User: The target is a bacterial addiction module antidote protein of the HigA family: MSRKRDIPPLHPGKLLLEEFMHPMGLTQYRLAKGTGLPSIHISSIVRGRRSITAETALRLGRFFGMSAEFWINAQAHYDLQVAESKIADTVRREVTPFAEMAIATQA

The starting nanobody is: QVQLVESGGGLVQPRGSLRLSCAASGFTSDLYSESWYRQAPGKEREMVSTIYIAYGLKNYSDSVKGRFTISRDNAKNTVYLHMNSLKPEDTAVYYCNAKDKDINPWGQGTQVTVSS

The predicted pose of the binder on its target:
């Protein structure tokens, strides 16, 4: 049975805003200018309405001096947490691990 | 009361290894992140490594990538910094920092000295 999380999944836009931009005194305008990303993309990401794509991850990684994989993995982790909260029980019911599947009876 | 207690510092030879621990207690909410920072004499405090618990992510400064590993024991509410291939440049006071939804306290620091 799937458990509900004690806190809701945290969008990587919140990570960007609270753990990077705020401590550095970095505005959305300065980030957009520095990364070459459209301001609307930055604002949508920060508000949790837009996913971090591979291109965005490359640009953020370069700008902040870290790997693009950091940002992609943040997005992937979020997407999995959201999916688990919604369909984990359904997946358990509908999908049998291959090792547990009955093997067709030979003759 | 909230506490962060660092331990594991000491004197070590170049290319040696050391494990720092930071035990967290008294937090009333789940931790979002835990970090190791360091401050060498005459320098500003700098980030060494952060584990973003809520996001399932780890980050390292360029100066320690490939040599240091951050890990966490959730049951003990303890974060570790495994330091390998230590250099004299790693000499500093290492501080633990933790953040939940309300507060972001610091530990007292533990001295790491790598002989030259």
């Amino acid at each position: 049975m799937s458990r509900k999380r004690d806190i809701p999944p945290l969008h990587p836009g919140k990570l960007l805003l609270e753990e990077f931009m705020h401590p550095m005194g970095l505005t959305q305008y300065r980030l957009a200018k520095g990364t070459g990303l459209p301001s609307i993309h930055i604002s949508s990401i920060v508000r949790g309405r837009r996913s971090i794509t591979a291109e965005t991850a490359l640009r953020l990684g370069r700008f902040f001096g870290m790997s693009a994989e950091f940002w992609i993995n943040a997005q992937a982790h979020y997407d999995l947490q959201v999916a688990e909260s919604k369909i984990a029980d359904t997946v358990r019911r509908e999908v049998t691990p291959f090792a547990e599947m009955a093997i067709a009876t030979q003759a | 009361q909230v506490q962060l207690v660092e331990s594991g510092g000491g004197l070590v030879q170049p290319r040696g290894s050391l494990r720092l621990s930071c035990a967290a207690s008294g937090f009333t909410s789940d931790l979002y992140s835990e970090s190791w920072y360091r401050q060498a004499p005459g320098k500003e405090r700098e980030m060494v490594s952060t584990i973003y618990i809520a996001y399932g992510l780890k980050n390292y400064s360029d100066s320690v990538k490939g040599r240091f590993t951050i890990s966490r024991d959730n049951a003990k509410n303890t974060v570790y910094l495994h330091m390998n291939s230590l250099k004299p440049e790693d000499t500093a006071v290492y501080y633990c920092n933790a953040k939940d939804k309300d507060i972001n306290p610091w530990g007292q620091g533990t001295q790491v000295t790598v002989s030259s």

Where do they meet?

Advisor: The target offers a helical surface including Leu15, Glu19, Phe20, Phe70, Ala74 and His77, beside loop residues such as Asp6, Ile7 and Leu10. Numbering is sequential along each chain, with no antibody scheme. All structures and binding changes here are computed, not measured. Each variant is compared with the reference, the best design so far.

User: Is there any binding penalty from mutating binder tyrosine 52 to methionine and tyrosine 55 to tryptophan?

Advisor: Yes, a penalty is predicted. In the reference, Tyr52 lies against target Leu15, Glu19, Phe20 and Phe70, and Tyr55 against Leu10 and Leu15. The variant cannot be placed reliably, and neither mutation can be singled out.

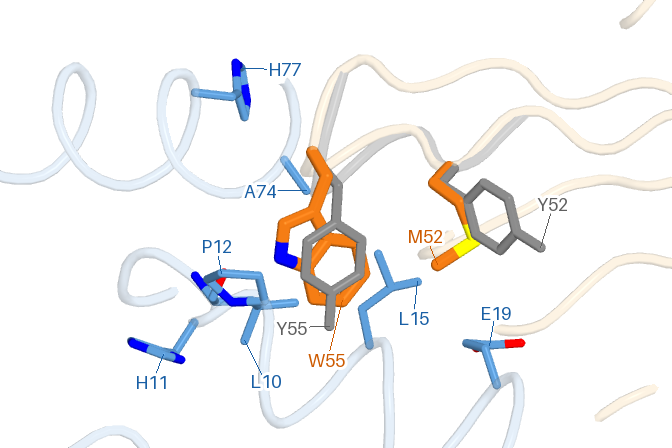
Tyrosine 52 to methionine and tyrosine 55 to tryptophan, overlaid on the reference pose near target Leu10, Leu15 and Glu19, with old side chains gray, new ones orange and target residues blue. Dashes in these pictures mark polar contacts in a single prediction; some don't hold up in repeat predictions, and the text doesn't count them.

User: Is aspartate 30 to serine with tyrosine 32 to isoleucine an improvement or a regression?

Advisor: A predicted regression. The pair removes a like charge near target Asp6 and a ring grazing target Ile7. With no dependable pose, the cause is unclear.

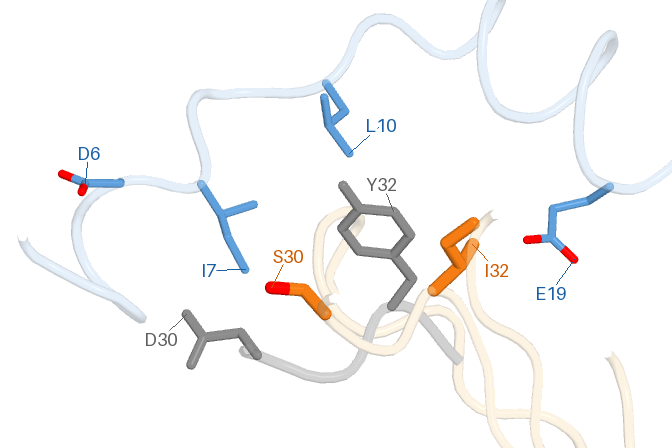
Aspartate 30 to serine and tyrosine 32 to isoleucine, with target Asp6, Ile7 and Leu10.

User: Should I prioritize serine 33 to aspartate with tyrosine 55 to tryptophan?

Advisor: Yes, predicted binding rises, and this becomes the reference. Trp55 trades tyrosine's hydrogen bond to the target's Leu15 backbone for bonds to the Leu10 and His11 backbone, and its broader ring also reaches Lys14 and Glu19. Asp33 touches target Glu19 more than serine does, though their charges repel. The tryptophan plausibly helps, but is not tested alone.

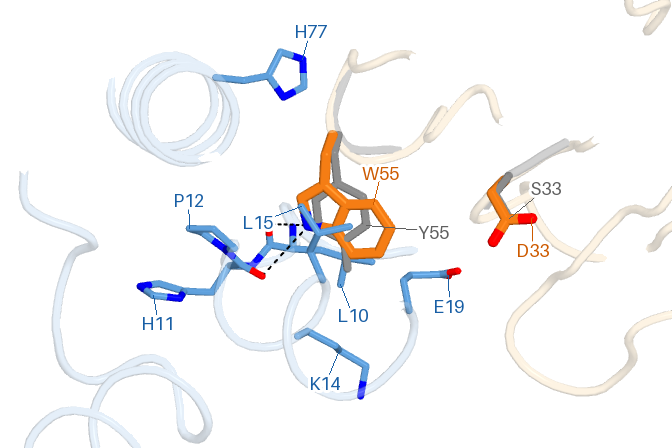
Serine 33 to aspartate and tyrosine 55 to tryptophan, with target Leu10, His11, Leu15 and Glu19.

User: Tell me whether aspartate 33 to threonine leaves binding better or worse.

Advisor: Better, by prediction, and it is carried forward. Threonine still rests against target Glu19 but is neutral. Relief from repulsion probably outweighs a lost hydrogen bond between binder Lys99 and the target's Glu18 backbone.

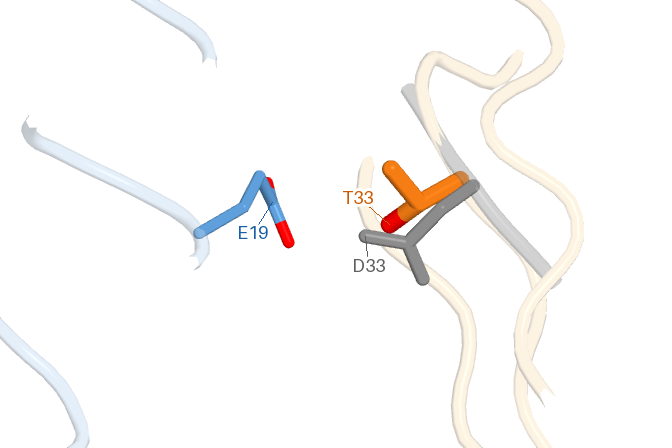
Aspartate 33 to threonine, beside target Glu19.

User: Does leucine 31 to isoleucine carry a penalty?

Advisor: None; it is a predicted bonus and joins the reference. Leucine makes no stable contact, and isoleucine only brushes target Ile7. However, binder Thr33 gains a hydrogen bond to target Glu19, and Trp55 gains packing against target His11 and Ala74, suggesting that the loops sit differently.

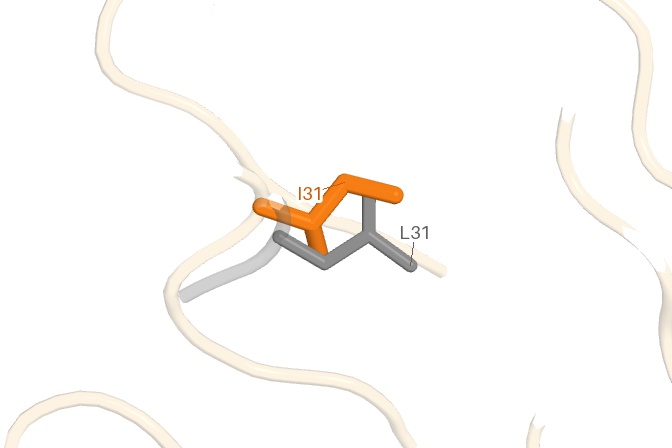
Leucine 31 to isoleucine, with no target residue close enough to draw.

User: Is glycine 56 to alanine with lysine 99 to arginine an improvement or a regression?

Advisor: Neither; it is modelled on par, so the reference stays. Alanine's methyl meets target His77, which glycine only skims. Arginine keeps the salt bridge to target Glu19 but lacks the Glu18 backbone bond that lysine makes in this reference, and Trp55 loses its packing on target His11. Gains and losses may cancel.

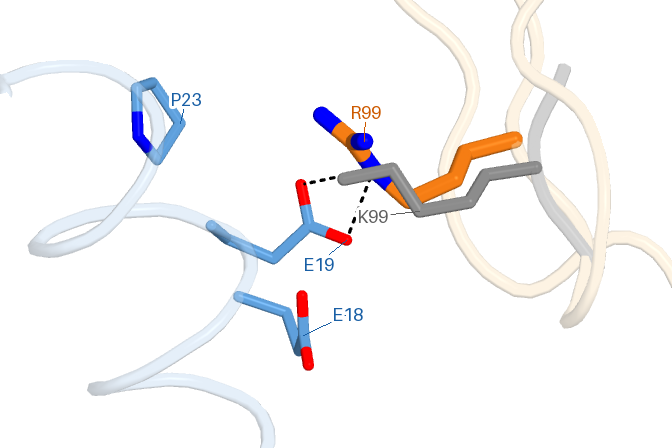
Lysine 99 to arginine, with target Glu18 and Glu19.

User: Should I prioritize serine 29 to histidine?

Advisor: There is no particular reason to; predicted binding is about unchanged, and the reference stands. Neither side chain touches the target consistently.

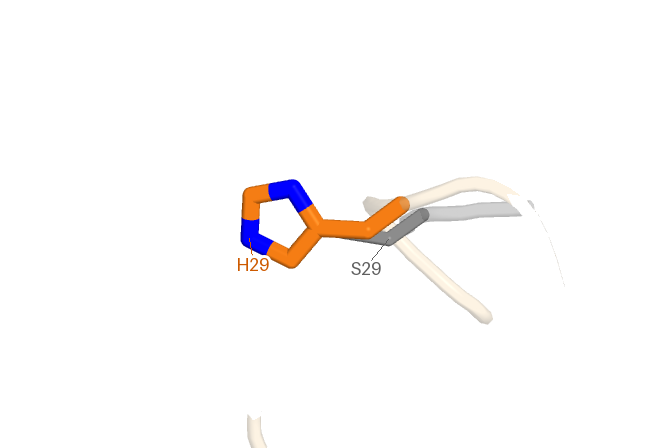
Serine 29 to histidine, with no target residue within drawing range.

User: Does alanine 54 to leucine leave binding better or worse?

Advisor: Much worse, in the model. Leucine keeps alanine's contact with target Leu10 and its backbone hydrogen bond to His77. Binder Leu57 gains target Asn73, but binder Asp30 loses Ile7, and Tyr32 loses Leu10 and Lys14. The extra bulk may push CDR1, the first binding loop, away.

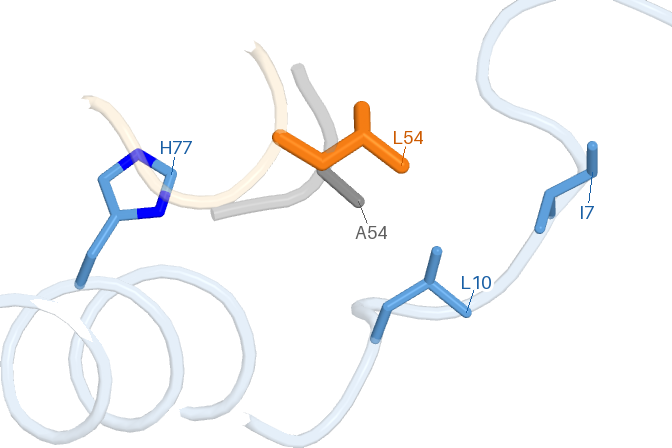
Alanine 54 to leucine, with target Ile7, Leu10 and His77.

User: Any penalty from leucine 57 to asparagine?

Advisor: Yes, a large predicted one. Leucine sits against target Phe70 and Ala74, and the variant has no trustworthy pose. A polar amide is probably a poor partner for that nonpolar patch.

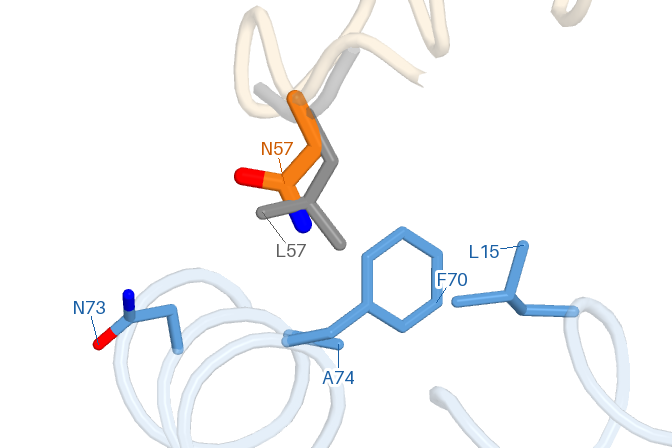
Leucine 57 to asparagine, overlaid on the reference pose near target Phe70 and Ala74.

User: Is lysine 99 to arginine with aspartate 100 to threonine an improvement or a regression?

Advisor: A computed regression. Arginine again holds target Glu19 without the Glu18 bond, while position 100 has no lasting contact either way. Binder Trp55 loses packing against target His11 and Ala74, which may matter more than Leu57 gaining Asn73.

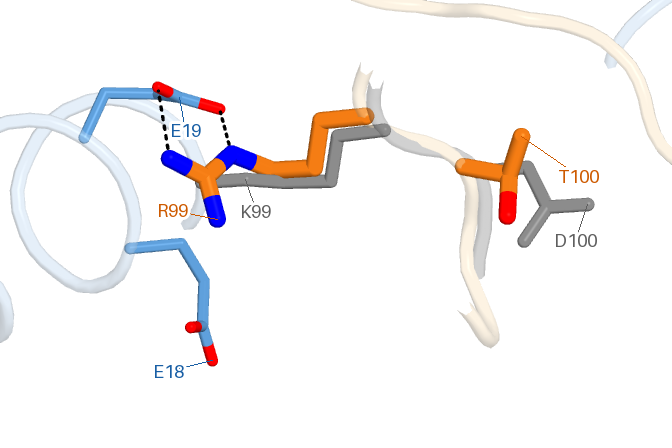
Lysine 99 to arginine and aspartate 100 to threonine, with target Glu18 and Glu19.

User: Should I prioritize serine 29 to histidine with lysine 99 to arginine?

Advisor: No, predicted binding falls sharply. His29 now hydrogen-bonds to target Asp6, and binder Asp30 forms a salt bridge with target Arg3. But Arg99 keeps only its salt bridge to Glu19, and Trp55 again loses packing on target His11. Histidine alone is neutral, so arginine or the combination is suspect.

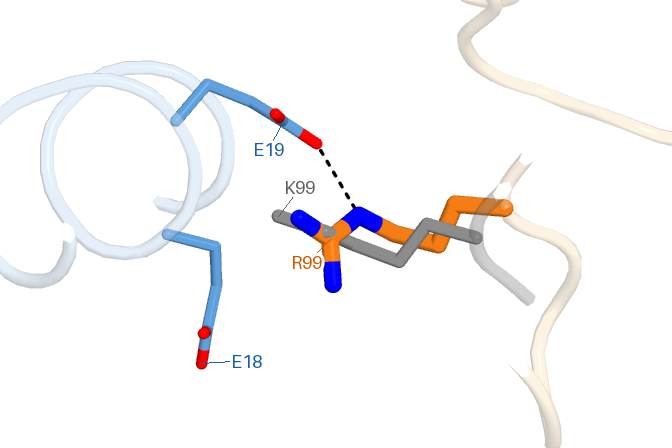
Lysine 99 to arginine, beside target Glu18 and Glu19.

User: Tell me whether tyrosine 32 to glutamine makes binding better or worse.

Advisor: Far worse, as predicted. The ring now rests on target Leu10 and Lys14, and with glutamine the model finds no convincing pose. A flexible amide probably cannot replace that flat packing surface.

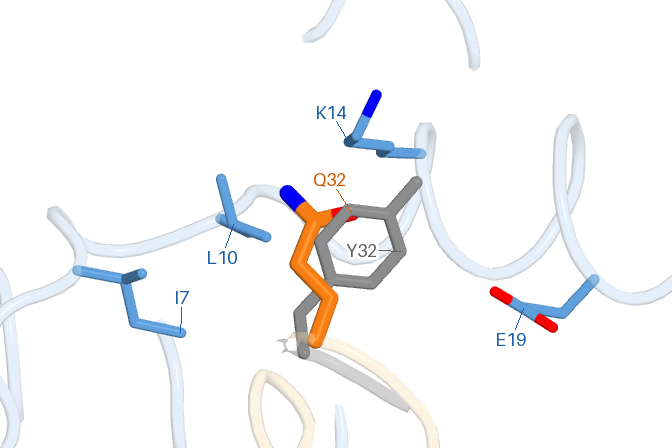
Tyrosine 32 to glutamine, overlaid on the reference pose near target Leu10 and Lys14.

User: Is there a penalty from tyrosine 52 to lysine?

Advisor: Yes, a heavy one is expected, and the pose becomes uncertain. Lysine could in principle pair with target Glu19, but tyrosine also covers Leu15, Phe20 and Phe70. Together with the earlier methionine variant, this suggests that the patch prefers a ring to a flexible chain.

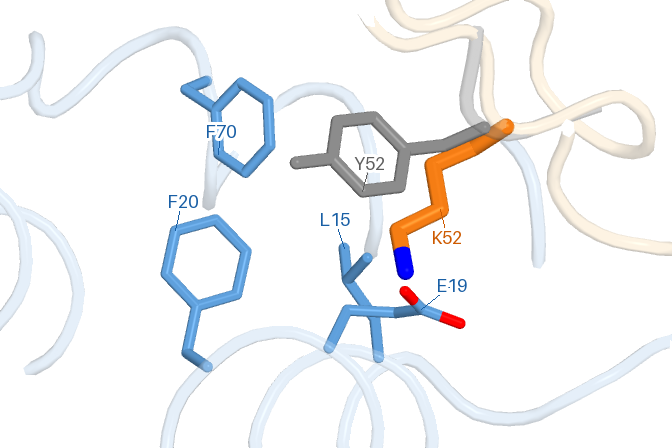
Tyrosine 52 to lysine, overlaid on the reference pose near target Leu15, Glu19, Phe20 and Phe70.

User: Is threonine 33 to isoleucine with leucine 57 to valine an improvement or a regression?

Advisor: A large predicted regression, without a reliable pose. Isoleucine lacks the hydroxyl that can bond to target Glu19, and valine has less reach toward target Phe70 and Ala74. Either could be responsible.

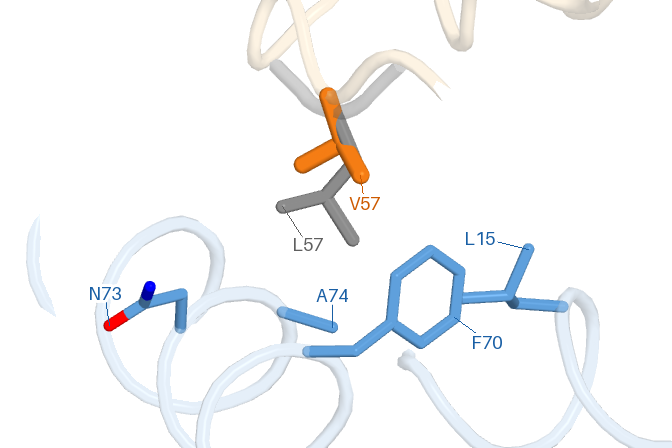
Leucine 57 to valine, overlaid on the reference pose near target Phe70 and Ala74.

User: Should I prioritize isoleucine 53 to valine?

Advisor: No, modelled binding falls. Neither residue makes steady contact with the target, yet binder Trp55 loses its packing on target His11. Ile53 may support the loop from behind.

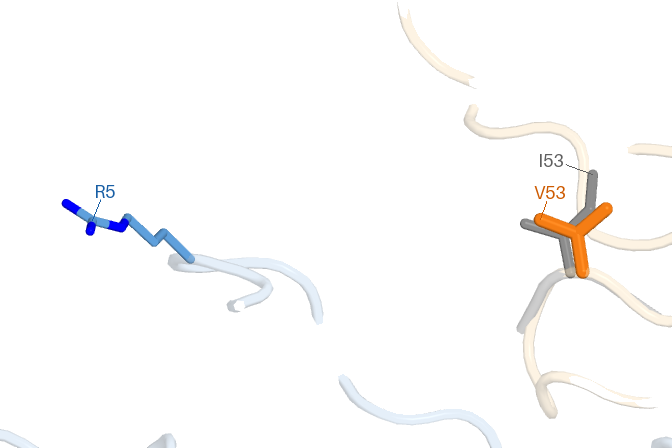
Isoleucine 53 to valine, with target Arg5.

User: Does serine 29 to histidine with glycine 56 to alanine leave binding better or worse?

Advisor: Better, by prediction, making this the new reference. Ala56 settles against target His77, while His29 has no persistent contact and binder Lys99 loses its bond to target Glu18. Since histidine alone is neutral, alanine is the likelier contributor, though it may depend on the pairing.

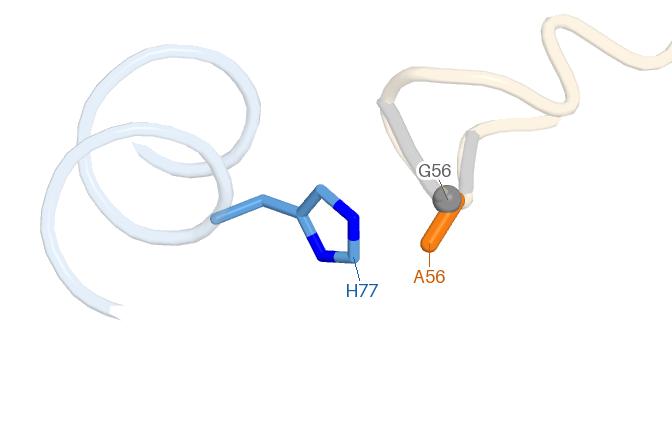
Glycine 56 to alanine, beside target His77.

User: Any penalty from alanine 54 to glutamine?

Advisor: Yes, a steep predicted penalty. Glutamine keeps target Leu10 and reaches Ile7, but the backbone hydrogen bond to target His77 disappears. As with leucine, the side chain seems too large for this spot.

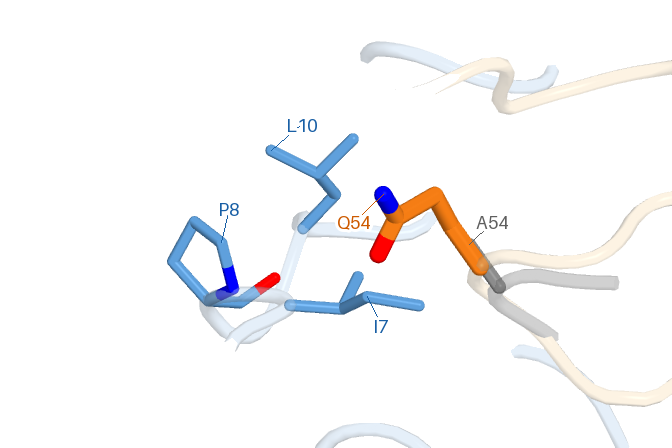
Alanine 54 to glutamine, with target Ile7, Pro8 and Leu10.

User: Which design comes out best overall?

Advisor: The one carrying His29, Ile31, Thr33, Trp55 and Ala56. It is predicted to bind far better than the start, with moderate confidence in its interface: QVQLVESGGGLVQPRGSLRLSCAASGFTHDIYTESWYRQAPGKEREMVSTIYIAWALKNYSDSVKGRFTISRDNAKNTVYLHMNSLKPEDTAVYYCNAKDKDINPWGQGTQVTVSS

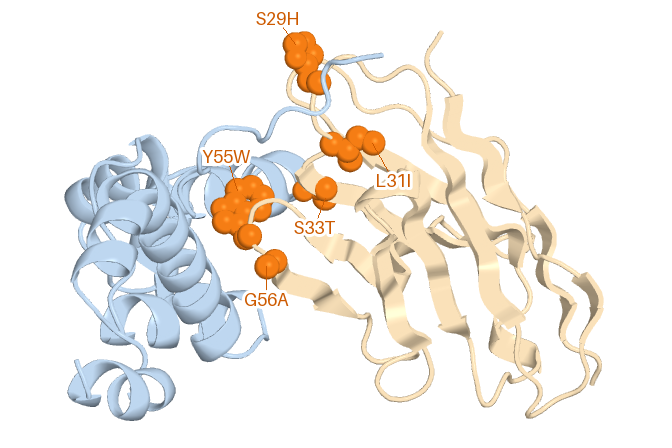
The final complex, with the target pale blue, the binder pale orange and side chains that differ from the start as orange spheres.

User: What does this target want from a binder?

Advisor: The predictions favor aromatic and nonpolar coverage. Binder Tyr52 covers target Leu15, Phe20 and Phe70, Tyr32 lies on Leu10 and Lys14, and Leu57 meets Phe70 and Ala74. Binder Trp55 spans target Leu10, Pro12, Lys14, Leu15 and Ala74 while hydrogen-bonding to the backbone. Beside target His77, small alanines suit binder positions 54 and 56, and target Glu19 is well served by a neutral hydrogen-bond donor at 33 and lysine at 99. Isoleucines at 31 and 53 seem to help indirectly.

The predictions argue against bulk at 54, a negative charge at 33, losing the rings at 32 or 52, and a polar residue at 57. Arginine at 99 brings no predicted gain in any combination tried.